# Changing an antibody against a bacterial acyl carrier protein

The target is a bacterial acyl carrier protein, one of the small helical proteins that ferry acyl chains between enzymes. The antibody Fv sits on a largely helical surface, with loop residues at its edges.

Target sequence: MDEPLFAAIRRIAADVFGVPVDQITPASSHDSIENWDSIHHLNLVLSLEHAFSVQFEPEQIQQMLSIDLVVRQVREAMARRDAGTSR

Starting design: VH: QVQLQQSGPGLVKPSQTLSLTCGISGDSISSSKYSWNWLRQSPSRGLEWLGRTRPGSGGSNDYAVSMKSRITINPDTSRNQFSLQLNSVTPEDTAVYYCARALELLPGLDDGPLDVWGRGTLVTVSS VL: QSVLTQPPSASGTPGQRVTISCSGSSSNIGKYLVNWYQQVPGKPPKLLIYYNSRRPSGVSDRFSGSKSGTSASLAISGLQSEDEADYYCEALDGSGGTEVFGGGTKLTVL

Structure prediction before any mutation:
């Protein structure tokens, strides 16, 4: 587990969904978090884009269905951002 | 590249059944990422959503309240297509009919945009 | 009548900014995300804005969307002759099983 990245994403998700940070685990998902509806999903995406200076395509947003998948998508987006800026 | 190919007769007599088919190329009708929709457009009513099917994510079809007594949408996974049947048509059903794909950003919430559209089929209901 | 209310027409001159409103209610725009479609005469609608304000790849940044309360707005800056088209807003309604559209706004570029 990428501890600093997970810790940051966990905090953002807890804030967006209005739940204690301790309730957010890598397995937490749109099925297990009651407040994870379309509005909060959009707010999560916007908060992640702002916090990590990345942009997500619709196909990537569609894959963010659990916290571990969110971590993966953010990690991959940061890698693309960094590769683009180095060139 | 995803494309929607519509087919069906352009002229239907009053009281008959309007039948259209939408073929899908470049994607699977069984994908859980999408729902498959029928719409229509006329000068008097503008753009109207008629209903959807979502064989890839399960659940029953949804139909517009005004249409649900007359409409059936059927997926055909073996042919990668879905159909519209509208019973007991009147001249008020004259319109351009569209099929369209919705990109479902969260499964089961049906709030994704209609991101791919067919070219449309003019159906005239007249004696 | 459309469930979502748009002005039937709008106009502007090249280079100007035009906005198109979309009024709904707490059962649709107030609860759900708004999408916008552009329709050039003789063509099917094309997705222009989704999730209130996001642009698909290939859509000019001259187009922007916003939502406040039960209303949404599409803005077109730097108006160009190819922007002449019909524009429709769309959202879910009620318990989320039904899609509703605005009546459309015909934009004329003078």
């Amino acid at each position: 587990m990428d501890e600093p990245l997970f810790a940051a994403i966990r905090r953002i998700a807890a804030d967006v969904f209005g739940v204690p940070v301790d309730q957010i685990t890598p397995a937490s998902s749109h099925d297990s978090i009651e407040n994870w509806d379309s509005i909060h999903h959009l707010n999560l995406v916007l908060s992640l884009e702002h916090a990590f200076s990345v942009q997500f395509e619709p196909e990537q947003i569609q894959q963010m269905l659990s916290i571990d998948l969110v971590v993966r998508q953010v990690r991959e987006a940061m890698a693309r951002r960094d590769a683009g800026t180095s060139r | 590249q995803v494309q929607l190919q519509q087919s069906g007769p352009g002229l239907v007599k009053p009281s008959q059944t309007l039948s259209l088919t939408c073929g899908i190329s470049g994607d699977s009708i069984s994908s859980s990422k999408y729902s498959w929709n029928w719409l229509r457009q006329s000068p008097s009513r503008g753009l109207e959503w008629l209903g959807r099917t979502r064989p890839g994510s399960g659940g029953s079809n949804d139909y517009a309240v005004s249409m649900k007594s007359r409409i059936t949408i059927n997926p055909d996974t073996s042919r990668n297509q879905f159909s519209l049947q509208l019973n007991s048509v009147t001249p008020e059903d004259t319109a351009v009919y569209y099929c369209a794909r919705a990109l479902e950003l969260l499964p089961g919430l049906d709030d994704g945009p209609l991101d791919v559209w067919g070219r449309g089929t003019l159906v005239t209901v007249s004696s | 009548q459309s469930v979502l209310t748009q002005p039937p027409s709008a106009s502007g001159t090249p280079g100007q900014r035009v906005t198109i409103s979309c009024s709904g209610s707490s059962s649709n725009i107030g609860k759900y995300l708004v999408n916008w479609y552009q329709q050039v005469p003789g063509k099917p609608p094309k997705l222009l804005i989704y999730y209130n304000s996001r642009r698909p790849s290939g859509v000019s940044d001259r187009f922007s969307g916003s939502k406040s309360g039960t209303s949404a707005s599409l803005a077109i800056s730097g108006l160009q002759s190819e922007d002449e088209a019909d524009y429709y807003c769309e959202a879910l309604d009620g318990s989320g099983g039904t899609e509703v559209f605005g009546g459309g706004t015909k934009l004329t570029v003078l």

The structures and every effect on binding come from a prediction model's assessment of the interface, not from experiment. Numbering runs sequentially along each chain. Antibody residues are labelled heavy or light, and all others belong to the target.

The site has a hydrophobic stretch around Ile39, Leu42, Pro58, Ile61 and Leu65, with polar His30, Asp37, Ser38, His41, Glu49 and Gln62 alongside.

## Light tyrosine 50 to isoleucine and arginine 54 to proline

This mutant ranks far lower than the starting design, our first running best. Light Tyr50 lies against Pro58, while light Arg54 forms a salt bridge with Glu49, hydrogen-bonds to the Phe56 backbone and touches Ile61. Proline can make neither polar bond, but the mutant docks unreliably and either change could be responsible.

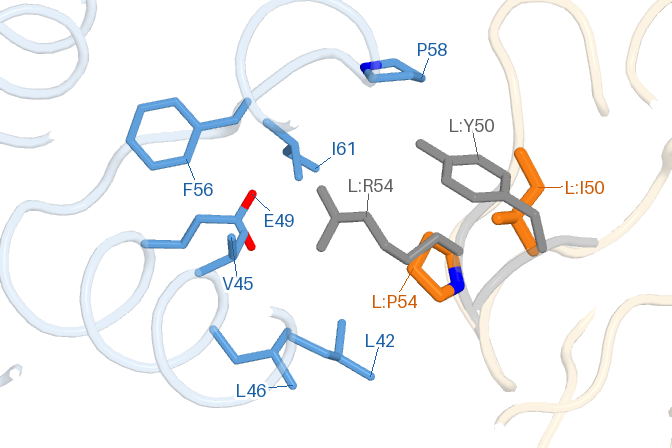
Light Tyr50 to isoleucine and Arg54 to proline, overlaid on the earlier pose near Glu49, Phe56 and Pro58, with old side chains gray, new ones orange and target residues blue. In every panel, a dashed line is a polar contact in that particular model; the discussion ignores those that don't recur across predictions.

## Light arginine 54 to tyrosine

Tyrosine is predicted to diminish binding. It offers bulk and a hydroxyl, but no positive charge for Glu49. The model settles on no trustworthy placement, so blaming the missing salt bridge is an inference.

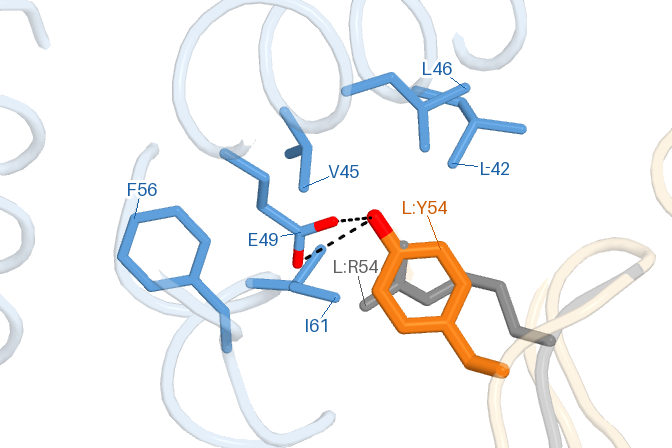
Light Arg54 to tyrosine, near Glu49, Phe56 and Ile61.

## Heavy leucine 105 to glutamine and light tyrosine 51 to leucine

The pair comes out far behind in the prediction. Heavy Leu105 grazes His41, Pro58, Ile61, Gln62 and Leu65, and light Tyr51 covers Leu42. A polar amide and a lost ring could each weaken this hydrophobic contact, though the new geometry is uncertain.

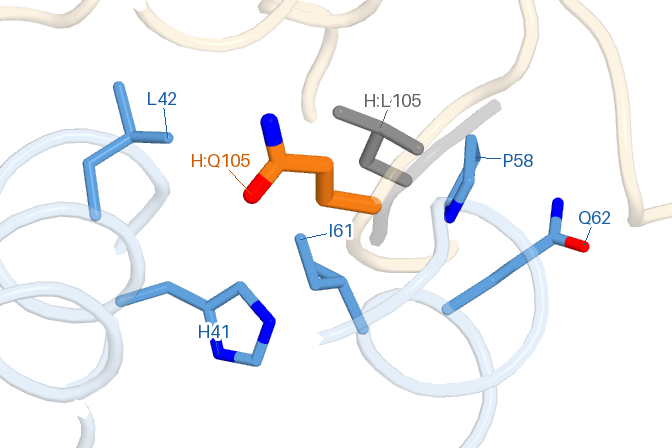
Heavy Leu105 to glutamine, near His41, Ile61 and Gln62.

## Light arginine 54 to histidine

Histidine is inferior by the score, with no dependable pose. Shorter than arginine and mostly neutral, it probably cannot span Glu49 and the Phe56 backbone. Every replacement so far at this position gives up the full positive charge.

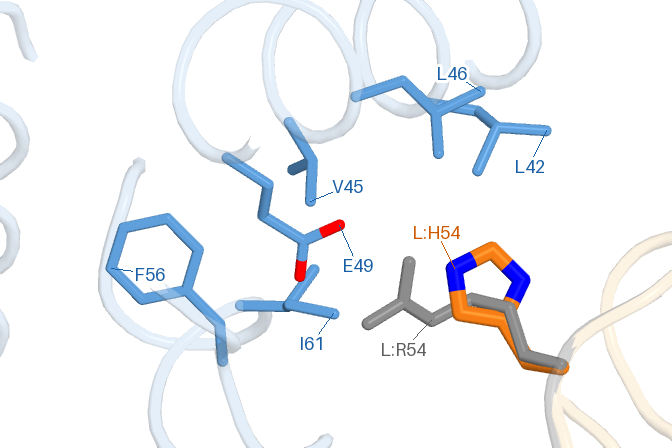
Light Arg54 to histidine, overlaid on the earlier pose near Glu49 and Phe56.

## Heavy alanine 102 to leucine

This mutant ranks higher and becomes the running best. Neither side chain makes steady contact with the target, so the effect is presumably indirect, through the shape of CDR-H3. Heavy Leu105 now nestles against Ser38 and His41, and heavy Asp111 packs against Ser38. Meanwhile heavy Leu106 lets go of Asp37, heavy Pro107 of His30, and light Leu33 of Ile39.

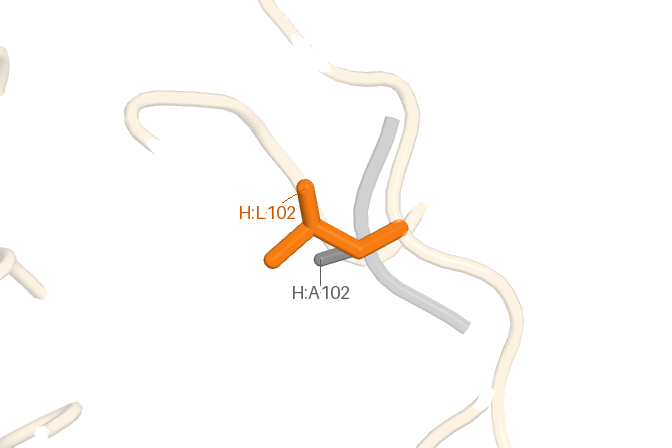
Heavy Ala102 to leucine, with no target residue near enough to draw.

## Light tyrosine 51 to aspartate

Aspartate is predicted to destabilize the complex severely. In the running best, the tyrosine rests on Leu42 and Ile61. A short carboxylate would cover little of them and be costly to strip of water, which may be why no convincing pose emerges.

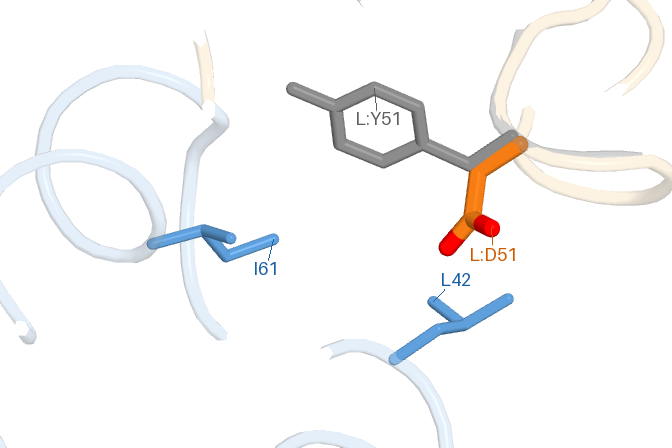
Light Tyr51 to aspartate, overlaid on the earlier pose near Leu42 and Ile61.

## Heavy leucine 105 to aspartate

The mutant is far inferior by the score. The leucine lies against Ser38 and His41, and although aspartate could in principle hydrogen-bond to either, the model finds no reliable arrangement. The position seems to need nonpolar bulk.

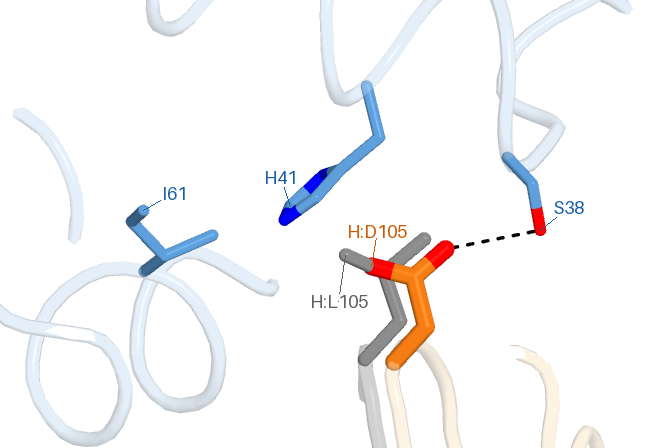
Heavy Leu105 to aspartate, near Ser38, His41 and Ile61.

## Heavy leucine 103 to valine and light tyrosine 50 to methionine

Together these rank lower. Heavy Leu103 packs against Pro58, whereas the shorter valine only brushes Pro58 and Gln62. Light Met50 keeps the tyrosine's contact with Pro58. Heavy Leu106 and Pro107 regain Asp37 and His30, and light Ser57 hydrogen-bonds to Glu57, yet this does not compensate. Looser cover of Pro58 is a plausible cause, though the changes cannot be separated.

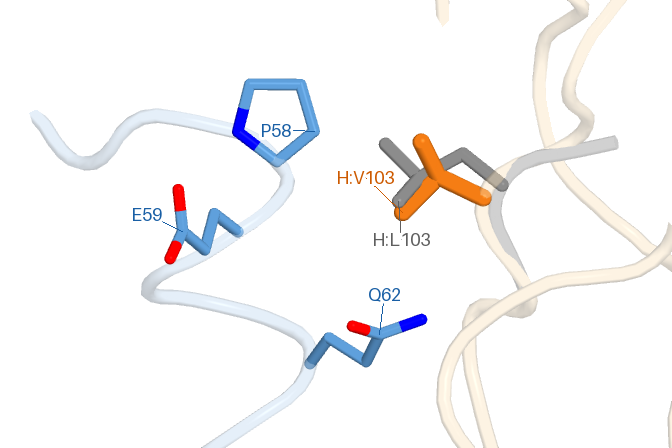
Heavy Leu103 to valine, near Pro58, Glu59 and Gln62.

## Heavy leucine 103 to isoleucine

Isoleucine comes out behind in the prediction. It keeps Pro58 and even reaches Glu59, so the contacts do not explain the result. Branching next to the backbone, which valine shares, may suit this loop poorly.

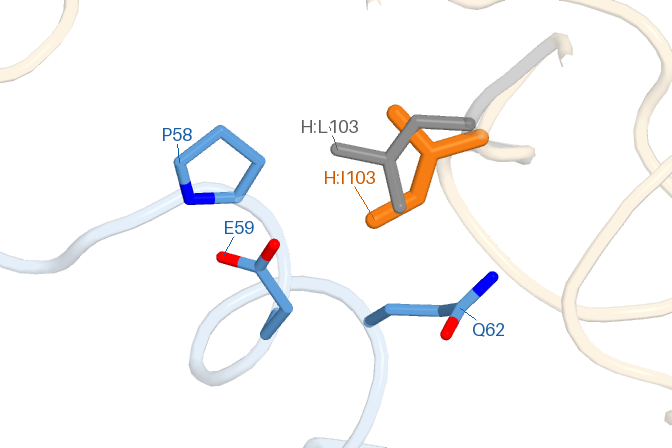
Heavy Leu103 to isoleucine, near Pro58, Glu59 and Gln62.

## Heavy aspartate 111 to proline

Proline is predicted to diminish binding. The aspartate hydrogen-bonds to Ser38 and packs against it, while proline makes no lasting contact. Heavy Asp110 moves against Ser38, heavy Leu103 meets Gln62 and heavy Leu106 meets Asp37, but that packing apparently cannot replace the hydrogen bond. Proline may also constrain the loop.

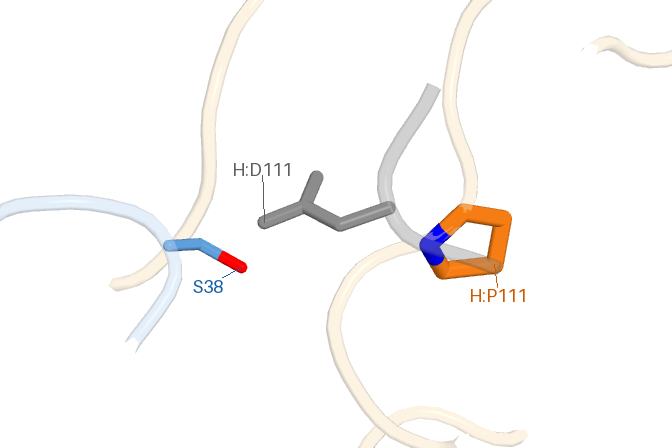
Heavy Asp111 to proline, beside Ser38.

## Heavy aspartate 111 to leucine and light leucine 33 to isoleucine

This mutant ranks far lower. Heavy Leu111 has no acceptor for the Ser38 hydroxyl, and light Ile33 reshapes a side chain that leans on Leu42. With the docking in doubt, their shares of the loss are unknown.

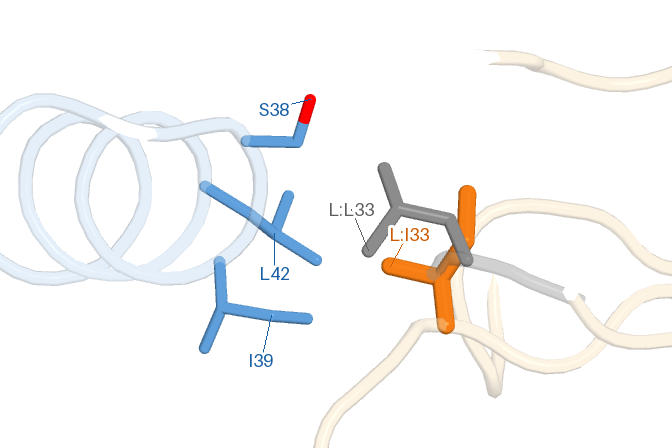
Light Leu33 to isoleucine, near Ser38, Ile39 and Leu42.

## Heavy leucine 105 to glutamate and light tyrosine 51 to aspartate

The combination is predicted to destabilize the complex greatly, and yields no credible pose. Carboxylates replace the leucine on Ser38 and His41 and the tyrosine on Leu42 and Ile61. Light Asp51 causes a large drop by itself, so we learn little about the glutamate.

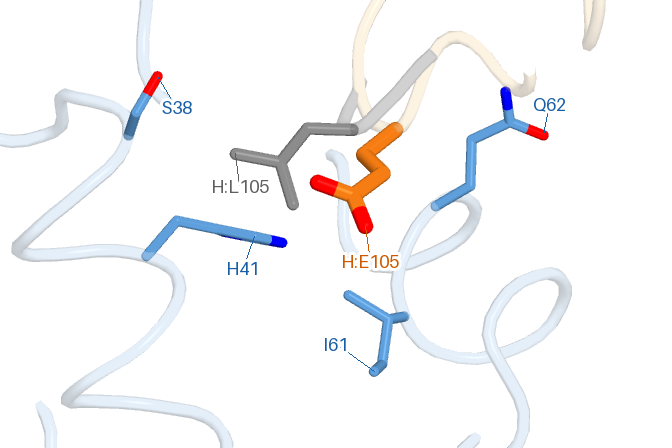
Heavy Leu105 to glutamate, overlaid on the earlier pose near Ser38, His41 and Ile61.

## Heavy leucine 103 to phenylalanine

Phenylalanine is far superior by the score and joins heavy Leu102 in the running best. Where leucine packs against Pro58 alone, the ring spreads across Pro58, Glu59 and Gln62. A flat aromatic face probably suits the proline ring and the aliphatic parts of its neighbours. Light Leu33 also picks up Ser38, while light Tyr51 loses Ile61.

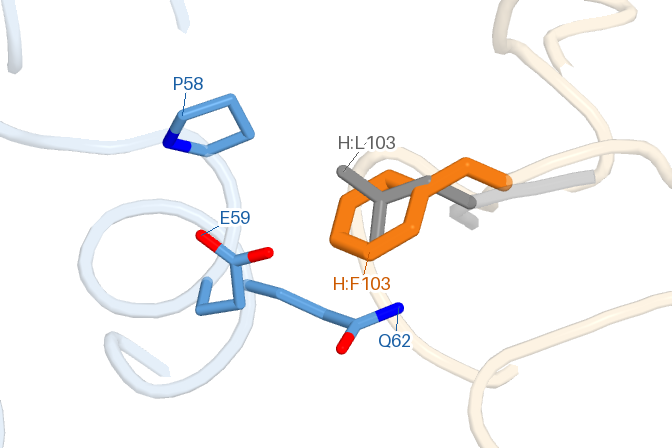
Heavy Leu103 to phenylalanine, near Pro58, Glu59 and Gln62.

## Heavy glutamate 104 to leucine and proline 113 to tyrosine

This pair is predicted to boost binding greatly, and both changes are carried forward. Heavy residue 104 hydrogen-bonds to Gln62 through its backbone, so the bond survives the swap. Heavy Tyr113 reaches Pro58, where the proline had no steady contact, and heavy Leu109 gains His30 and Asp37. Another ring on Pro58 may help, as may shedding a negative charge against an acidic target, but neither change is tested alone.

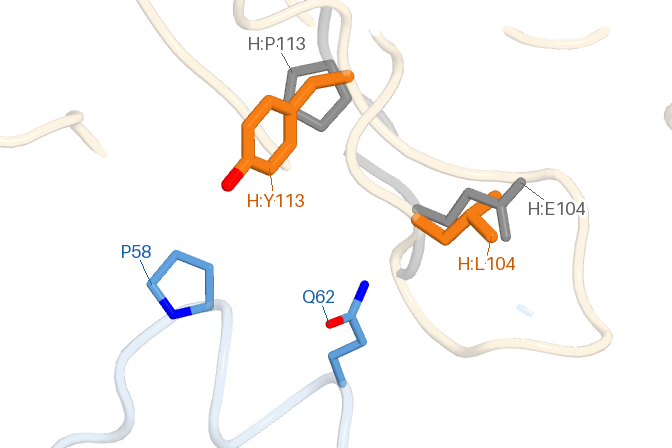
Heavy Glu104 to leucine and Pro113 to tyrosine, near Pro58 and Gln62.

## Light glycine 30 to leucine

The mutant ranks about level with the running best and is not kept. Leucine, like glycine, only skims Ile39, and light Leu33 loses its contact there. The position appears too peripheral for this extra bulk to pay.

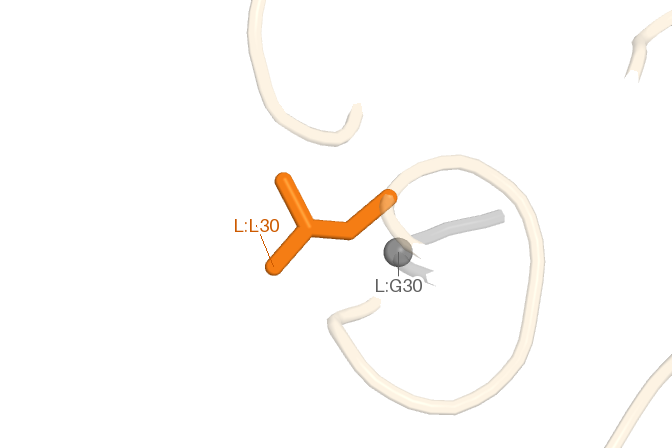
Light Gly30 to leucine, with no target residue near enough to draw.

## Heavy phenylalanine 103 to asparagine and light tyrosine 51 to proline

These changes come out far behind in the prediction. Heavy Asn103 trades the ring's packing on Pro58, Glu59 and Gln62 for a hydrogen bond to Gln62. Light Pro51 still touches Leu42, now joined by light Asn52, while heavy Leu105 gains Ile61 and heavy Leu109 gains Ser38. The new contacts seem a poor exchange for the aromatic rings, though either change could dominate.

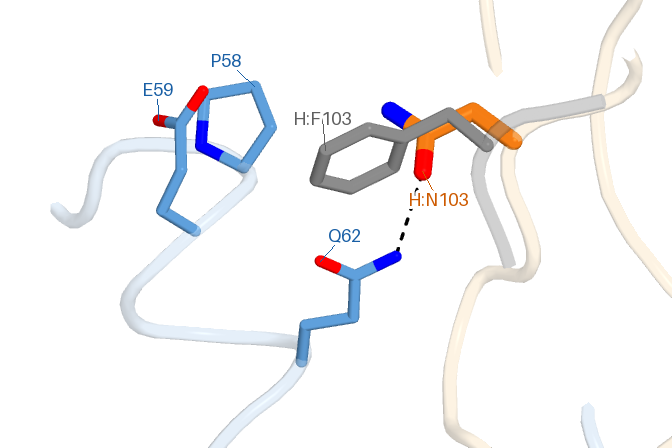
Heavy Phe103 to asparagine, near Pro58, Glu59 and Gln62.

## Heavy phenylalanine 103 to alanine and leucine 105 to glycine

Trimming both side chains is predicted to diminish binding sharply. Heavy Ala103 gives up Pro58 and Glu59 and scarcely reaches Gln62. Heavy Gly105 loses the leucine's packing on Ser38 and His41, merely grazing His41, Ile61, Gln62 and Leu65. The hydrogen bond from heavy Asp111 to Ser38 also goes, suggesting that this bulk helps seat the rest of the loop.

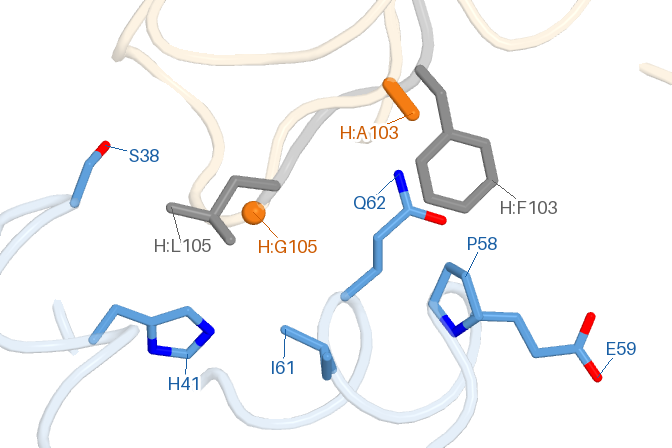
Heavy Phe103 to alanine and Leu105 to glycine, near Ser38, His41, Pro58 and Gln62.

## The final design

The overall best carries heavy Leu102, Phe103, Leu104 and Tyr113, all in CDR-H3, with the light chain unchanged. It ranks far higher than the start, and its interface is predicted with confidence.

Final design: VH: QVQLQQSGPGLVKPSQTLSLTCGISGDSISSSKYSWNWLRQSPSRGLEWLGRTRPGSGGSNDYAVSMKSRITINPDTSRNQFSLQLNSVTPEDTAVYYCARLFLLLPGLDDGYLDVWGRGTLVTVSS VL: QSVLTQPPSASGTPGQRVTISCSGSSSNIGKYLVNWYQQVPGKPPKLLIYYNSRRPSGVSDRFSGSKSGTSASLAISGLQSEDEADYYCEALDGSGGTEVFGGGTKLTVL

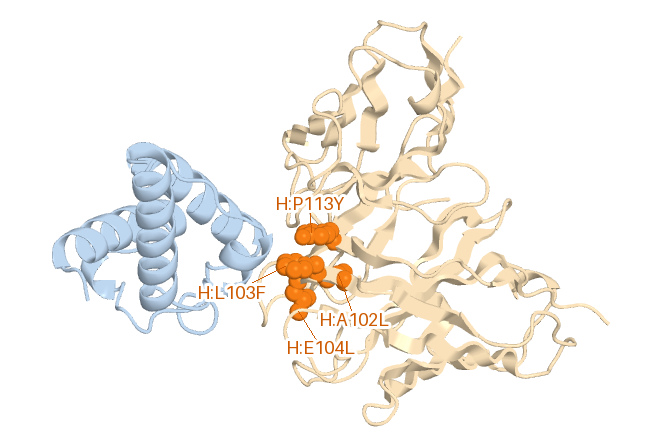
The final complex, with the target pale blue, the antibody pale orange and the changed side chains as orange spheres.

## What this target wants

The predictions favor aromatic cover around Pro58, most clearly phenylalanine at heavy 103, accompanied by heavy Tyr113 and light Tyr50. They favor leucine at heavy 105 against Ser38 and His41, tyrosine at light 51 over Leu42, and leucine at heavy 102, apparently to shape the loop. Heavy Leu106, Pro107 and Leu109 and light Leu33 complete the modelled packing.

The polar anchors to keep are light Arg54, for Glu49 and the Phe56 backbone, and heavy Asp111, for Ser38. Gln62 is held by the backbones of heavy Lys33 and residue 104, which leaves room for leucine at the latter.

The predictions argue against acidic side chains at heavy 105 or light 51, small or beta-branched ones at heavy 103, and any change that sacrifices the Glu49 salt bridge or the Ser38 hydrogen bond.